Target, a cell division inhibitor from Thalassotalea (possibly one domain of it): MNNLTTVSTTAKRPIHWLNVKSIQEVSQASLQYVDICKRHALDKKWVLLVNPEGEAIAALNDLPHLDKSKILKVNTTKTPVSFDNIKSALCKGNCSAVVLCNPCLKQQEIAELQKYARLGKTECVVLTNNKTIH

Starting binder, a nanobody (VHH) of 116 residues: QVQLQESGGGLVQAGGSLRLSCVASGRTSSNRIRVWFRQAPGKERKFVAAIQGPNVRYAESVKGRFTISRDNAKNTVHLQMNSLKPEDTAVYYCHSNDPLSDDDYWGKGTQVTVSS

Modelled complex:
Amino acid sequence: MNNLTTVSTTAKRPIHWLNVKSIQEVSQASLQYVDICKRHALDKKWVLLVNPEGEAIAALNDLPHLDKSKILKVNTTKTPVSFDNIKSALCKGNCSAVVLCNPCLKQQEIAELQKYARLGKTECVVLTNNKTIH
Amino acid sequence: QVQLQESGGGLVQAGGSLRLSCVASGRTSSNRIRVWFRQAPGKERKFVAAIQGPNVRYAESVKGRFTISRDNAKNTVHLQMNSLKPEDTAVYYCHSNDPLSDDDYWGKGTQVTVSS
Repeated sequence: MNNLTTVSTTAKRPIHWLNVKSIQEVSQASLQYVDICKRHALDKKWVLLVNPEGEAIAALNDLPHLDKSKILKVNTTKTPVSFDNIKSALCKGNCSAVVLCNPCLKQQEIAELQKYARLGKTECVVLTNNKTIH
Repeated sequence: QVQLQESGGGLVQAGGSLRLSCVASGRTSSNRIRVWFRQAPGKERKFVAAIQGPNVRYAESVKGRFTISRDNAKNTVHLQMNSLKPEDTAVYYCHSNDPLSDDDYWGKGTQVTVSS
């Protein structure tokens, strides 16, 4: 049994279970990964990155104080990540955060992610190269 | 389908070592997480170690004593267990899961007994 984490220091504030960020450059994505990992640094659960850009991930190697062992990466090569796959990841309870990199989802599907993120107590972050999500 | 088979369990004196292996058959992917859990009688199943690609993670109670590794050619994950203690006594299960689905696969388990 791992006894490191019995208290979450971030759980007391209203939480935006869904965070959608417009990312134009690789450096902006890297900053988001850093921010997400810091927000979840005391959580024992995984941080899942779905289809992350390789250059953005490489920047994490420059952070010697970041525990990269809790980061999981998934790369899909032939089919876009489905809404059902994302629901499973959010509701499964294995992750404290799921980061979706340029997901191929309709706006209504993206809006629905907040419900599943809240149910699974898993922060969902959508990084998109669209300047504004309408 | 993925099928998992553990081996390497047994009886060992405290301070001793064992090496567990988990062979997977069926589809493999670098996205899949290979995990060792353990369960003492009457207790809930507890996380021991995990590997996904080059990344490894350990339960605090086993850090420095256990090492998880992977042989991709044989589709096998190993758990090297050193400096064993009586509280390490449990059935050790290997587990394979895809983070984006509900398809979890479990082995049947292998008994590890550490005598004082």

The site centred on the target's hydrophobic strand residues Trp46, Leu48, Val50, Leu72 and Val74, bordered by largely polar loop and helix residues. Numbering is sequential along each chain and follows no antibody scheme.

In the starting binder, Asn31 and Ile33 of CDR1 lay against target Val74 and Leu72, respectively, while Ala50, Gln52 and Arg57 of CDR2 covered the area around Trp46 and Leu72. CDR3 set Pro99 and Leu100 on the strands and gathered polar groups around target Lys92. All structures and outcomes here were computed rather than measured, so they are plausible estimates at best.

## Candidate 1: P99S+D102G

Following P99S+D102G, predicted affinity decreased sharply relative to the starting design. Binder Pro99 had rested on target Leu48 and Val74, whereas Asp102 only grazed target Ser88. The candidate had no reliable pose, so its new contacts could not be read. Serine offers less hydrophobic surface than proline, and both replacements may have loosened CDR3.

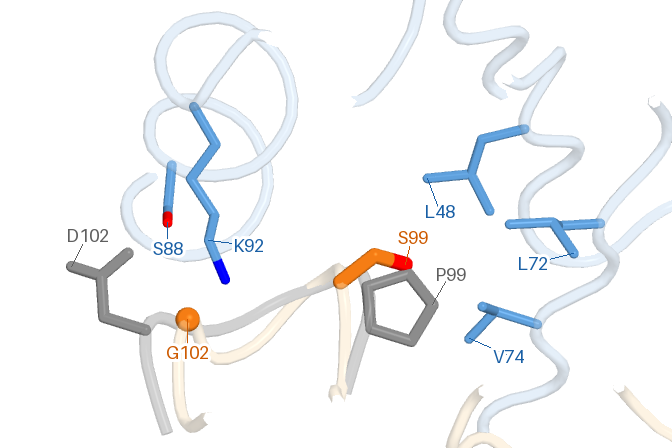
P99S+D102G near target Leu48, Val74 and Ser88, with old side chains in gray, new ones in orange and target residues in blue. Each close-up shows one of several predicted models, with close polar atoms joined by dashes; the text counts only contacts that most of the models share.

## Candidate 2: D98S+D102E

Given D98S+D102E, modelled binding dropped. Binder Ser98 kept the backbone hydrogen bond that aspartate had made to target Lys92, the backbone of Glu102 bonded to target Ser88, and Arg57 gained contact with target Ser69. These contacts did not explain the decline, and the starting design was retained.

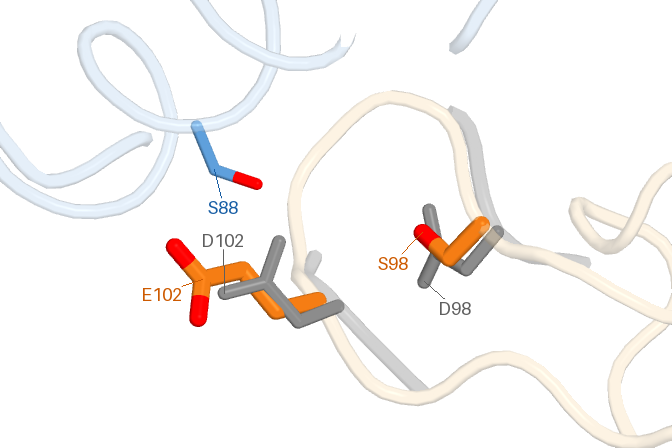
D98S+D102E, shown with target Ser88.

## Candidate 3: N31L+R57Q

With N31L+R57Q, the binder was predicted to bind far less avidly. Binder Asn31 had touched target Val74 and hydrogen-bonded to the Asn75 backbone. Binder Arg57 had lain against target Lys44 and Trp46 while bonding to the Lys44 backbone. No dependable complex emerged afterward. Leucine's side chain cannot hydrogen-bond and glutamine lacks arginine's reach and charge, so either replacement could have been responsible.

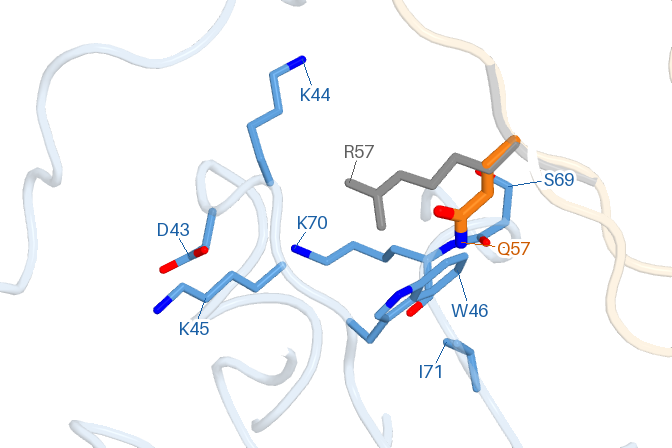
R57Q overlaid on the earlier design's pose, near target Lys44, Trp46 and Ser69.

## Candidate 4: N55K+D104L

Carrying N55K+D104L, the nanobody was expected to be a much weaker binder than the starting design. Binder Asn55 had only brushed target Ile71 and Lys73, but Asp104 had formed a salt bridge with target Lys92. The new arrangement was too uncertain to interpret. Both replacements made the binder more positive, which may have suited this lysine-rich surface poorly.

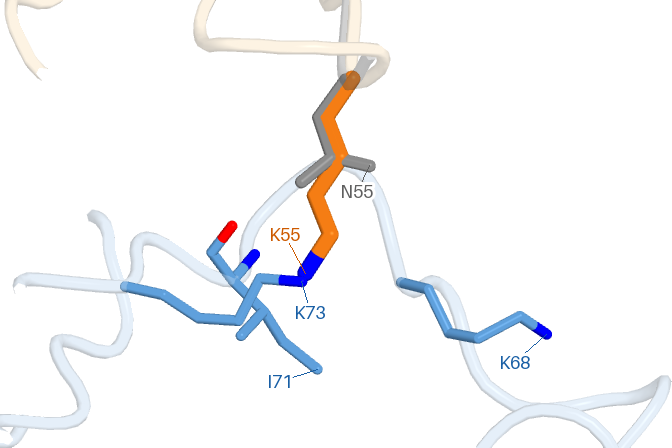
N55K overlaid on the earlier design's pose, near target Lys68, Ile71 and Lys73.

## Candidate 5: R57M+P99F

After R57M+P99F, computed binding was greatly reduced, and the binder could not be placed with confidence. Methionine could not reproduce the side-chain hydrogen bond from binder Arg57 to the target Lys44 backbone. Phenylalanine kept position 99 hydrophobic, but may have been too bulky for the spot where proline met target Leu48 and Val74.

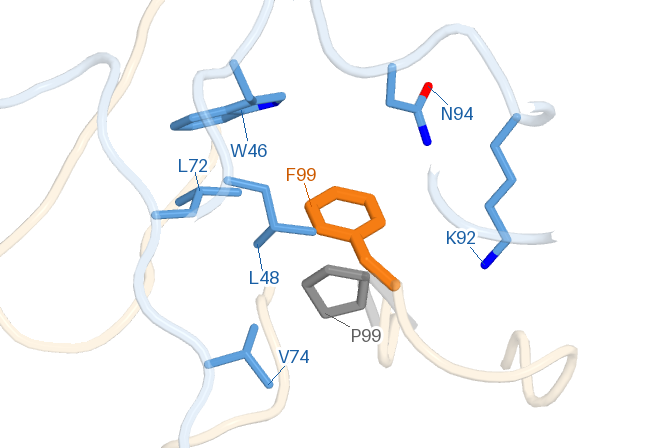
P99F among target Trp46, Leu48, Leu72 and Val74.

## Candidate 6: N31Y+R57F

Following N31Y+R57F, predicted affinity fell far below that of the starting design. Binder Asn31 and Arg57 had both hydrogen-bonded to the target's backbone, at Asn75 and Lys44. Such bonds depend on distance and direction, and aromatic replacements probably could not preserve them, although there was no trustworthy pose to confirm this.

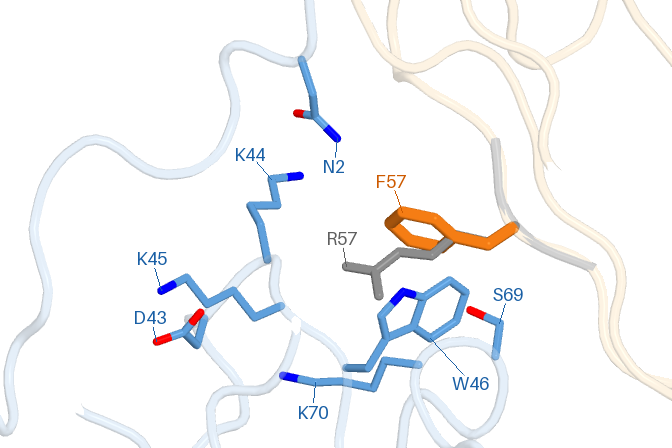
R57F superimposed on the earlier design's pose, beside target Lys44, Trp46 and Lys70.

## Candidate 7: R57G+D98L

Given R57G+D98L, modelled binding dropped steeply, with no well-defined complex. Glycine removed the whole binder side chain that had lain along target Lys44 and Trp46. Binder Asp98 had reached target Lys92 through its backbone, which leucine could in principle also do, though losing a negative charge near that lysine may have added a cost.

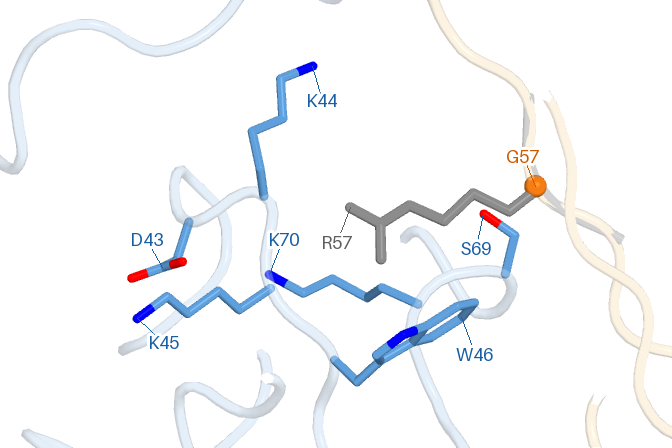
R57G superimposed on the earlier design's pose, beside target Lys44, Lys45 and Trp46.

## Candidate 8: Q52K+R57F

With Q52K+R57F, the binder was expected to bind much less avidly, leaving the start as the best design so far. Binder Gln52 had touched target Leu72 and bonded to the Lys73 backbone. The candidate's placement was unresolved. A lysine near target Lys73 may have been repelled, and phenylalanine again lacked the hydrogen-bonding group of binder Arg57.

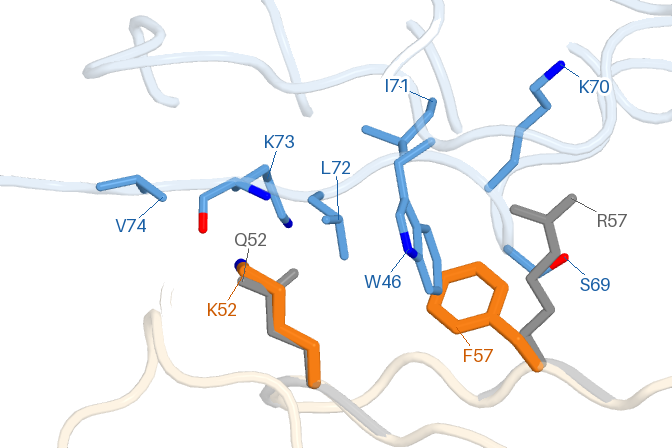
Q52K+R57F overlaid on the earlier design's pose, with target Trp46, Leu72 and Lys73.

## Candidate 9: N97F+D104E

Carrying N97F+D104E, the nanobody was predicted to be a stronger binder, and it became the best design so far. Binder Asn97 had hydrogen-bonded to target Lys92, whereas Phe97 settled against target Trp46, Leu72 and Asn94. Binder position 104 exchanged its salt bridge with Lys92 for a hydrogen bond to Asn94.

Covering hydrophobic surface with a ring plausibly outweighed the lost polar contacts, which must compete with water. Because the replacements came together, neither could be credited alone.

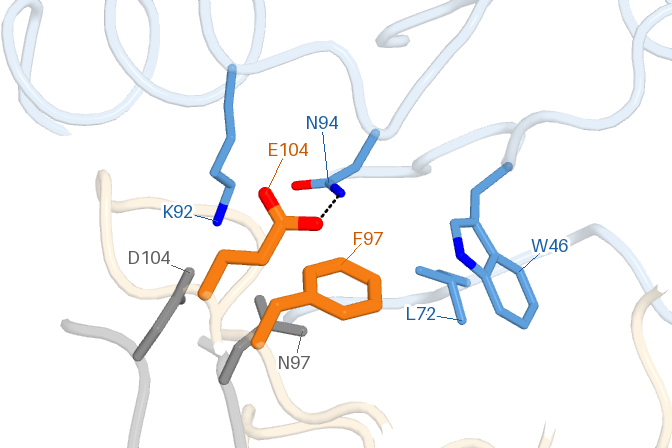
N97F+D104E with target Trp46, Leu72, Lys92 and Asn94.

## Candidate 10: D98A+S101G

After D98A+S101G, computed binding was reduced relative to candidate 9. The backbones of binder Asp98 and Ser101 had both bonded to target Lys92. Ala98 now made no lasting contact, Gly101 bonded to target Ser88 instead, and binder Asn31 lost its contact with target Val74. A poorer hold on Lys92 may explain the result, and the pair was set aside.

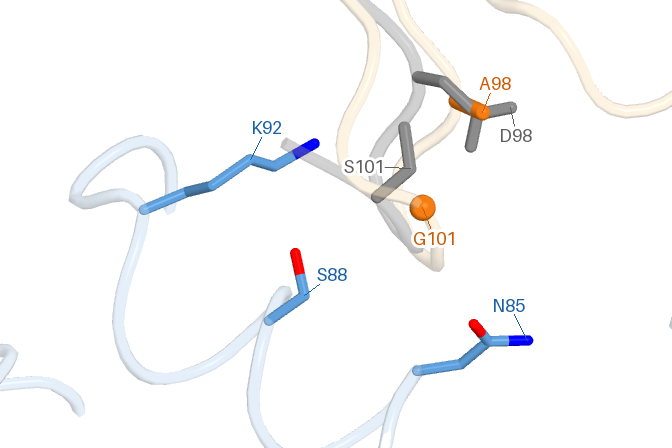
D98A+S101G with target Asn85, Ser88 and Lys92.

## Candidate 11: Q52E+L100S

Following Q52E+L100S, predicted affinity decreased greatly against candidate 9. In that design, binder Gln52 bonded to the target Lys73 backbone, while Leu100 rested on target Val74 and bonded through its own backbone to target Asn85. No credible pose remained. Serine probably sacrificed hydrophobic contact, and charged glutamate cannot donate a side-chain hydrogen bond as glutamine can.

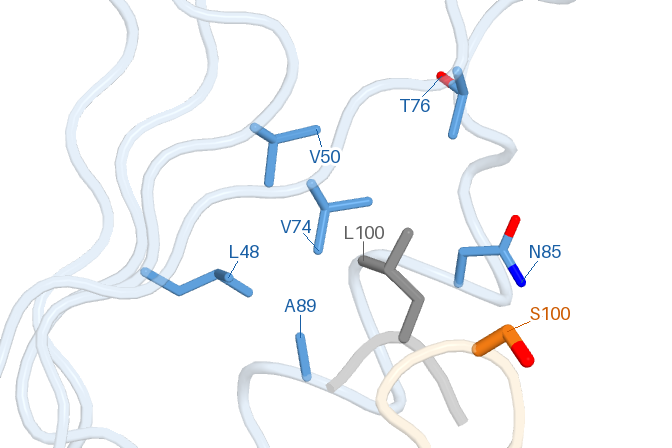
L100S overlaid on the earlier design's pose, near target Leu48, Val50, Val74 and Asn85.

## Candidate 12: F97Y+D98F

Given F97Y+D98F, modelled binding dropped far below that of candidate 9. Binder Tyr97 touched and hydrogen-bonded to target Asn94, but lost phenylalanine's contacts with target Trp46 and Leu72. Binder Phe98 reached target Val74 and gave up the backbone bond to Lys92. The tyrosine hydroxyl may have drawn its ring away from the hydrophobic patch, or the bulky neighbour may have shifted the loop.

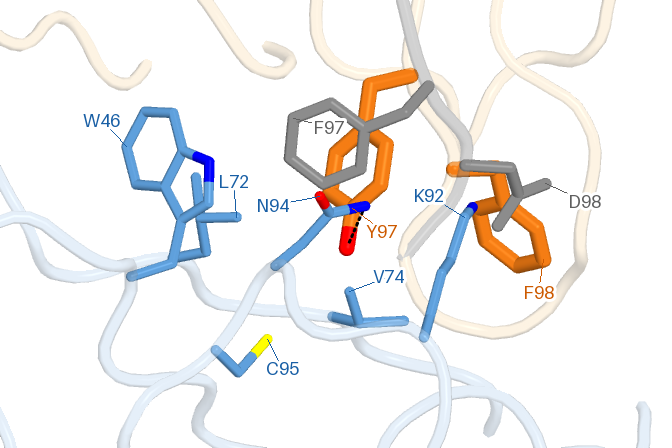
F97Y+D98F with target Trp46, Leu72, Val74, Lys92 and Asn94.

## Candidate 13: Q52Y+D102P

With Q52Y+D102P, the binder was predicted to bind more avidly than candidate 9, and both replacements were carried forward. Binder Tyr52 kept a hydrogen bond to the target Lys73 backbone and leaned on Leu72, a contact that Gln52 lacked in candidate 9. Binder Pro102 lost aspartate's hydrogen bond to target Ser88 and only skimmed Ser88 and Lys92. Elsewhere, binder Arg57 gained contact with target Lys70, while Asn31 left target Val74.

Tyrosine may suit a spot where hydrophobic surface adjoins accessible backbone. Proline could also have helped by stiffening CDR3, which requires no contact with the target.

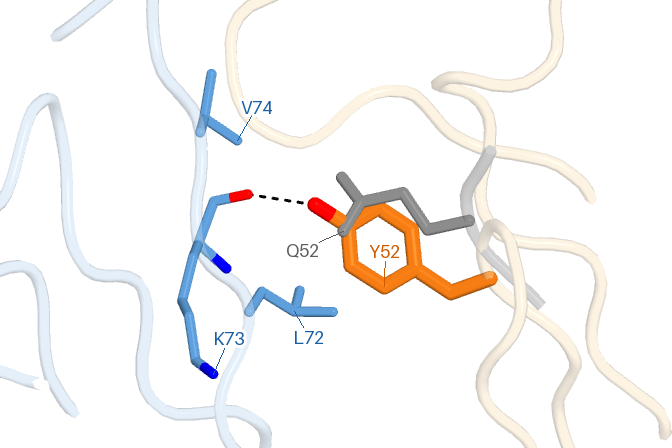
Q52Y beside target Leu72, Lys73 and Val74.

## Candidate 14: F97Y+S101G

Carrying F97Y+S101G, the nanobody was expected to be a weaker binder than candidate 13. Binder Tyr97 stayed against target Asn94 but lost Trp46. Binder Gly101 kept the backbone bond to target Lys92 and also bonded to Ser88. In addition, binder Tyr52 reached target Val74, and Asn55 bonded to the target's backbone at Ser69 and Ile71. These gains apparently did not compensate, and the loss of Trp46 contact, seen in both Tyr97 candidates, was a plausible cause.

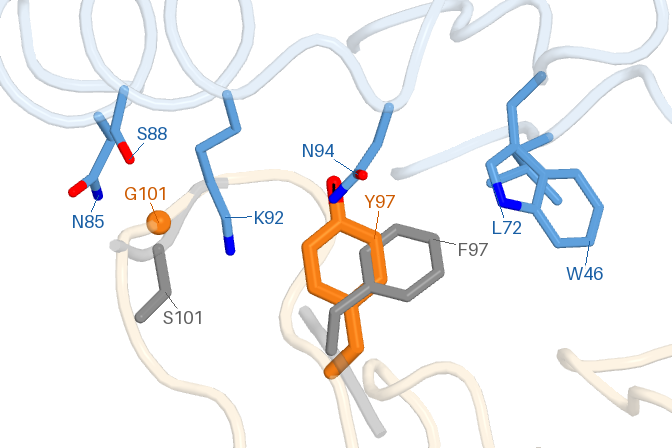
F97Y+S101G with target Trp46, Ser88, Lys92 and Asn94.

## Candidate 15: D98A+S101G

After D98A+S101G, this time made in candidate 13, computed binding improved, giving a new best design so far. Binder Ala98 and Gly101 both retained their backbone bonds to target Lys92, and the backbone of binder Asp103 joined them. Gly101 also formed a backbone-to-backbone bond with target Asn85, while binder Leu100 lost its bond to Asn85 and gained contact with target Val50.

The same pair had been unfavorable in candidate 10, which lacked only Q52Y+D102P. Perhaps a flexible glycine beside a rigid proline let the loop fit the helix more closely. The predicted value of these replacements depended on the rest of the binder.

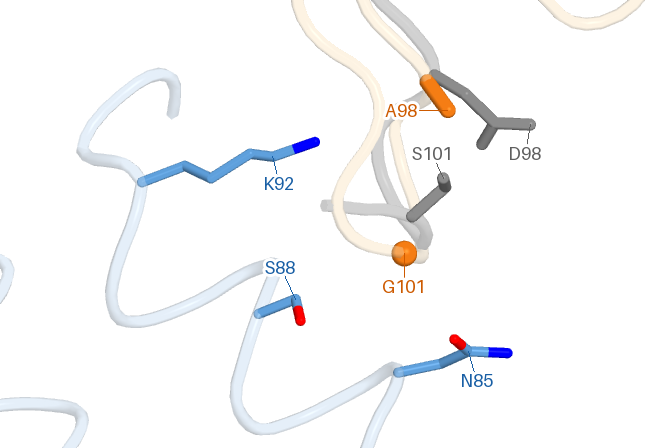
D98A+S101G beside target Asn85, Ser88 and Lys92.

## Candidate 16: N31S+N55R

Following N31S+N55R, predicted affinity was roughly maintained, and candidate 15 was kept. Binder position 31 had no persistent contact before or after. Unlike Asn55, binder Arg55 bonded to the target's backbone at Lys68 and Ile71, and Leu100 gained contact with target Leu48. The cost of ordering a long, charged side chain may have offset these gains.

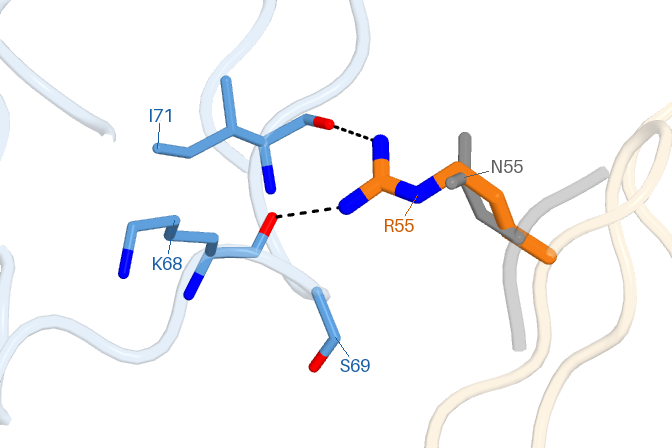
N55R with target Lys68, Ser69 and Ile71.

## Candidate 17: N31S+R57M

Given N31S+R57M, modelled binding dropped sharply from that of candidate 15. Binder Arg57 had bonded to the target Lys44 backbone and lain against Trp46, Ser69 and Lys70, whereas Met57 scarcely reached Ser69 and Lys70. The bonds from binder Gly101 to target Asn85 and from binder Asp103 to target Lys92 also disappeared. Since binder Ser31 made no steady contact and had been tolerated in candidate 16, R57M was the likelier cause.

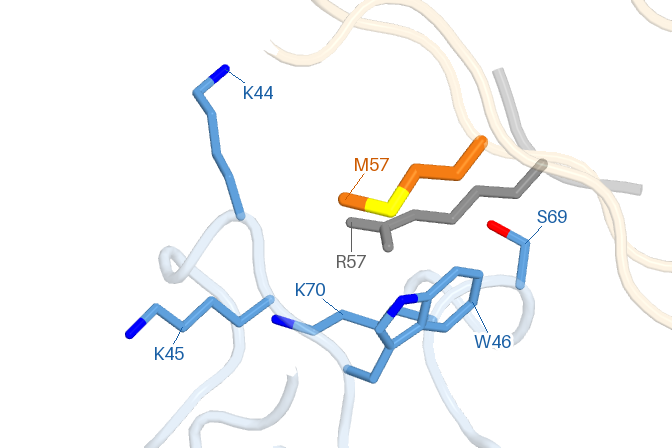
R57M with target Lys44, Trp46, Ser69 and Lys70.

## The final design

Candidate 15 was the best overall. It carried Q52Y+N97F+D98A+S101G+D102P+D104E and was predicted to bind far better than the start, with a confidently modelled interface.

Final sequence: QVQLQESGGGLVQAGGSLRLSCVASGRTSSNRIRVWFRQAPGKERKFVAAIYGPNVRYAESVKGRFTISRDNAKNTVHLQMNSLKPEDTAVYYCHSFAPLGPDEYWGKGTQVTVSS

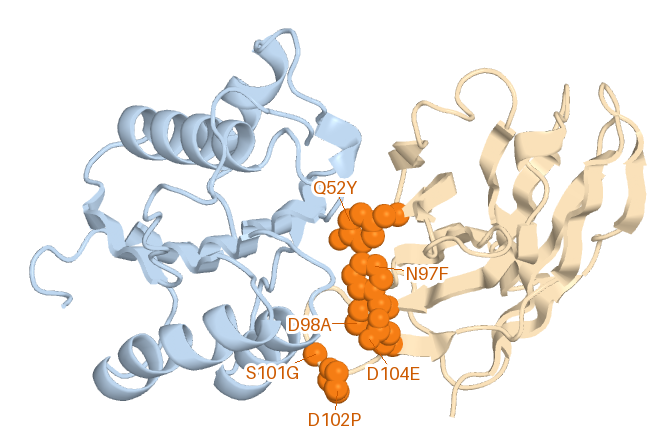
The whole final complex, with the target in pale blue, the binder in pale orange and the side chains that differ from the start as orange spheres.

The predictions favored a binder that covered the target's hydrophobic strands. Binder Ile33, Ala50 and Phe97 met target Trp46, with Ile33, Tyr52 and Phe97 also covering Leu72. Position 52 did well as an aromatic residue able to hydrogen-bond to the target Lys73 backbone, and position 97 as a ring without a hydroxyl. Compact Pro99 and aliphatic Leu100 covered target Leu48, Val50, Val74 and Val81.

At the polar rim, the predictions favored the long Arg57 for reaching the target Lys44 backbone, Glu104 for bonding to target Asn94, and a CDR3 that offered its backbone to target Asn85 and Lys92. Small residues at binder positions 98 and 101 helped only with Tyr52 and Pro102 present.

They disfavored every candidate that replaced binder Arg57, Pro99 or Leu100, put tyrosine at 97, or added lysine at 52 or 55. All replacements were made in pairs, so these preferences are inferences, with the most consistent support for keeping Arg57.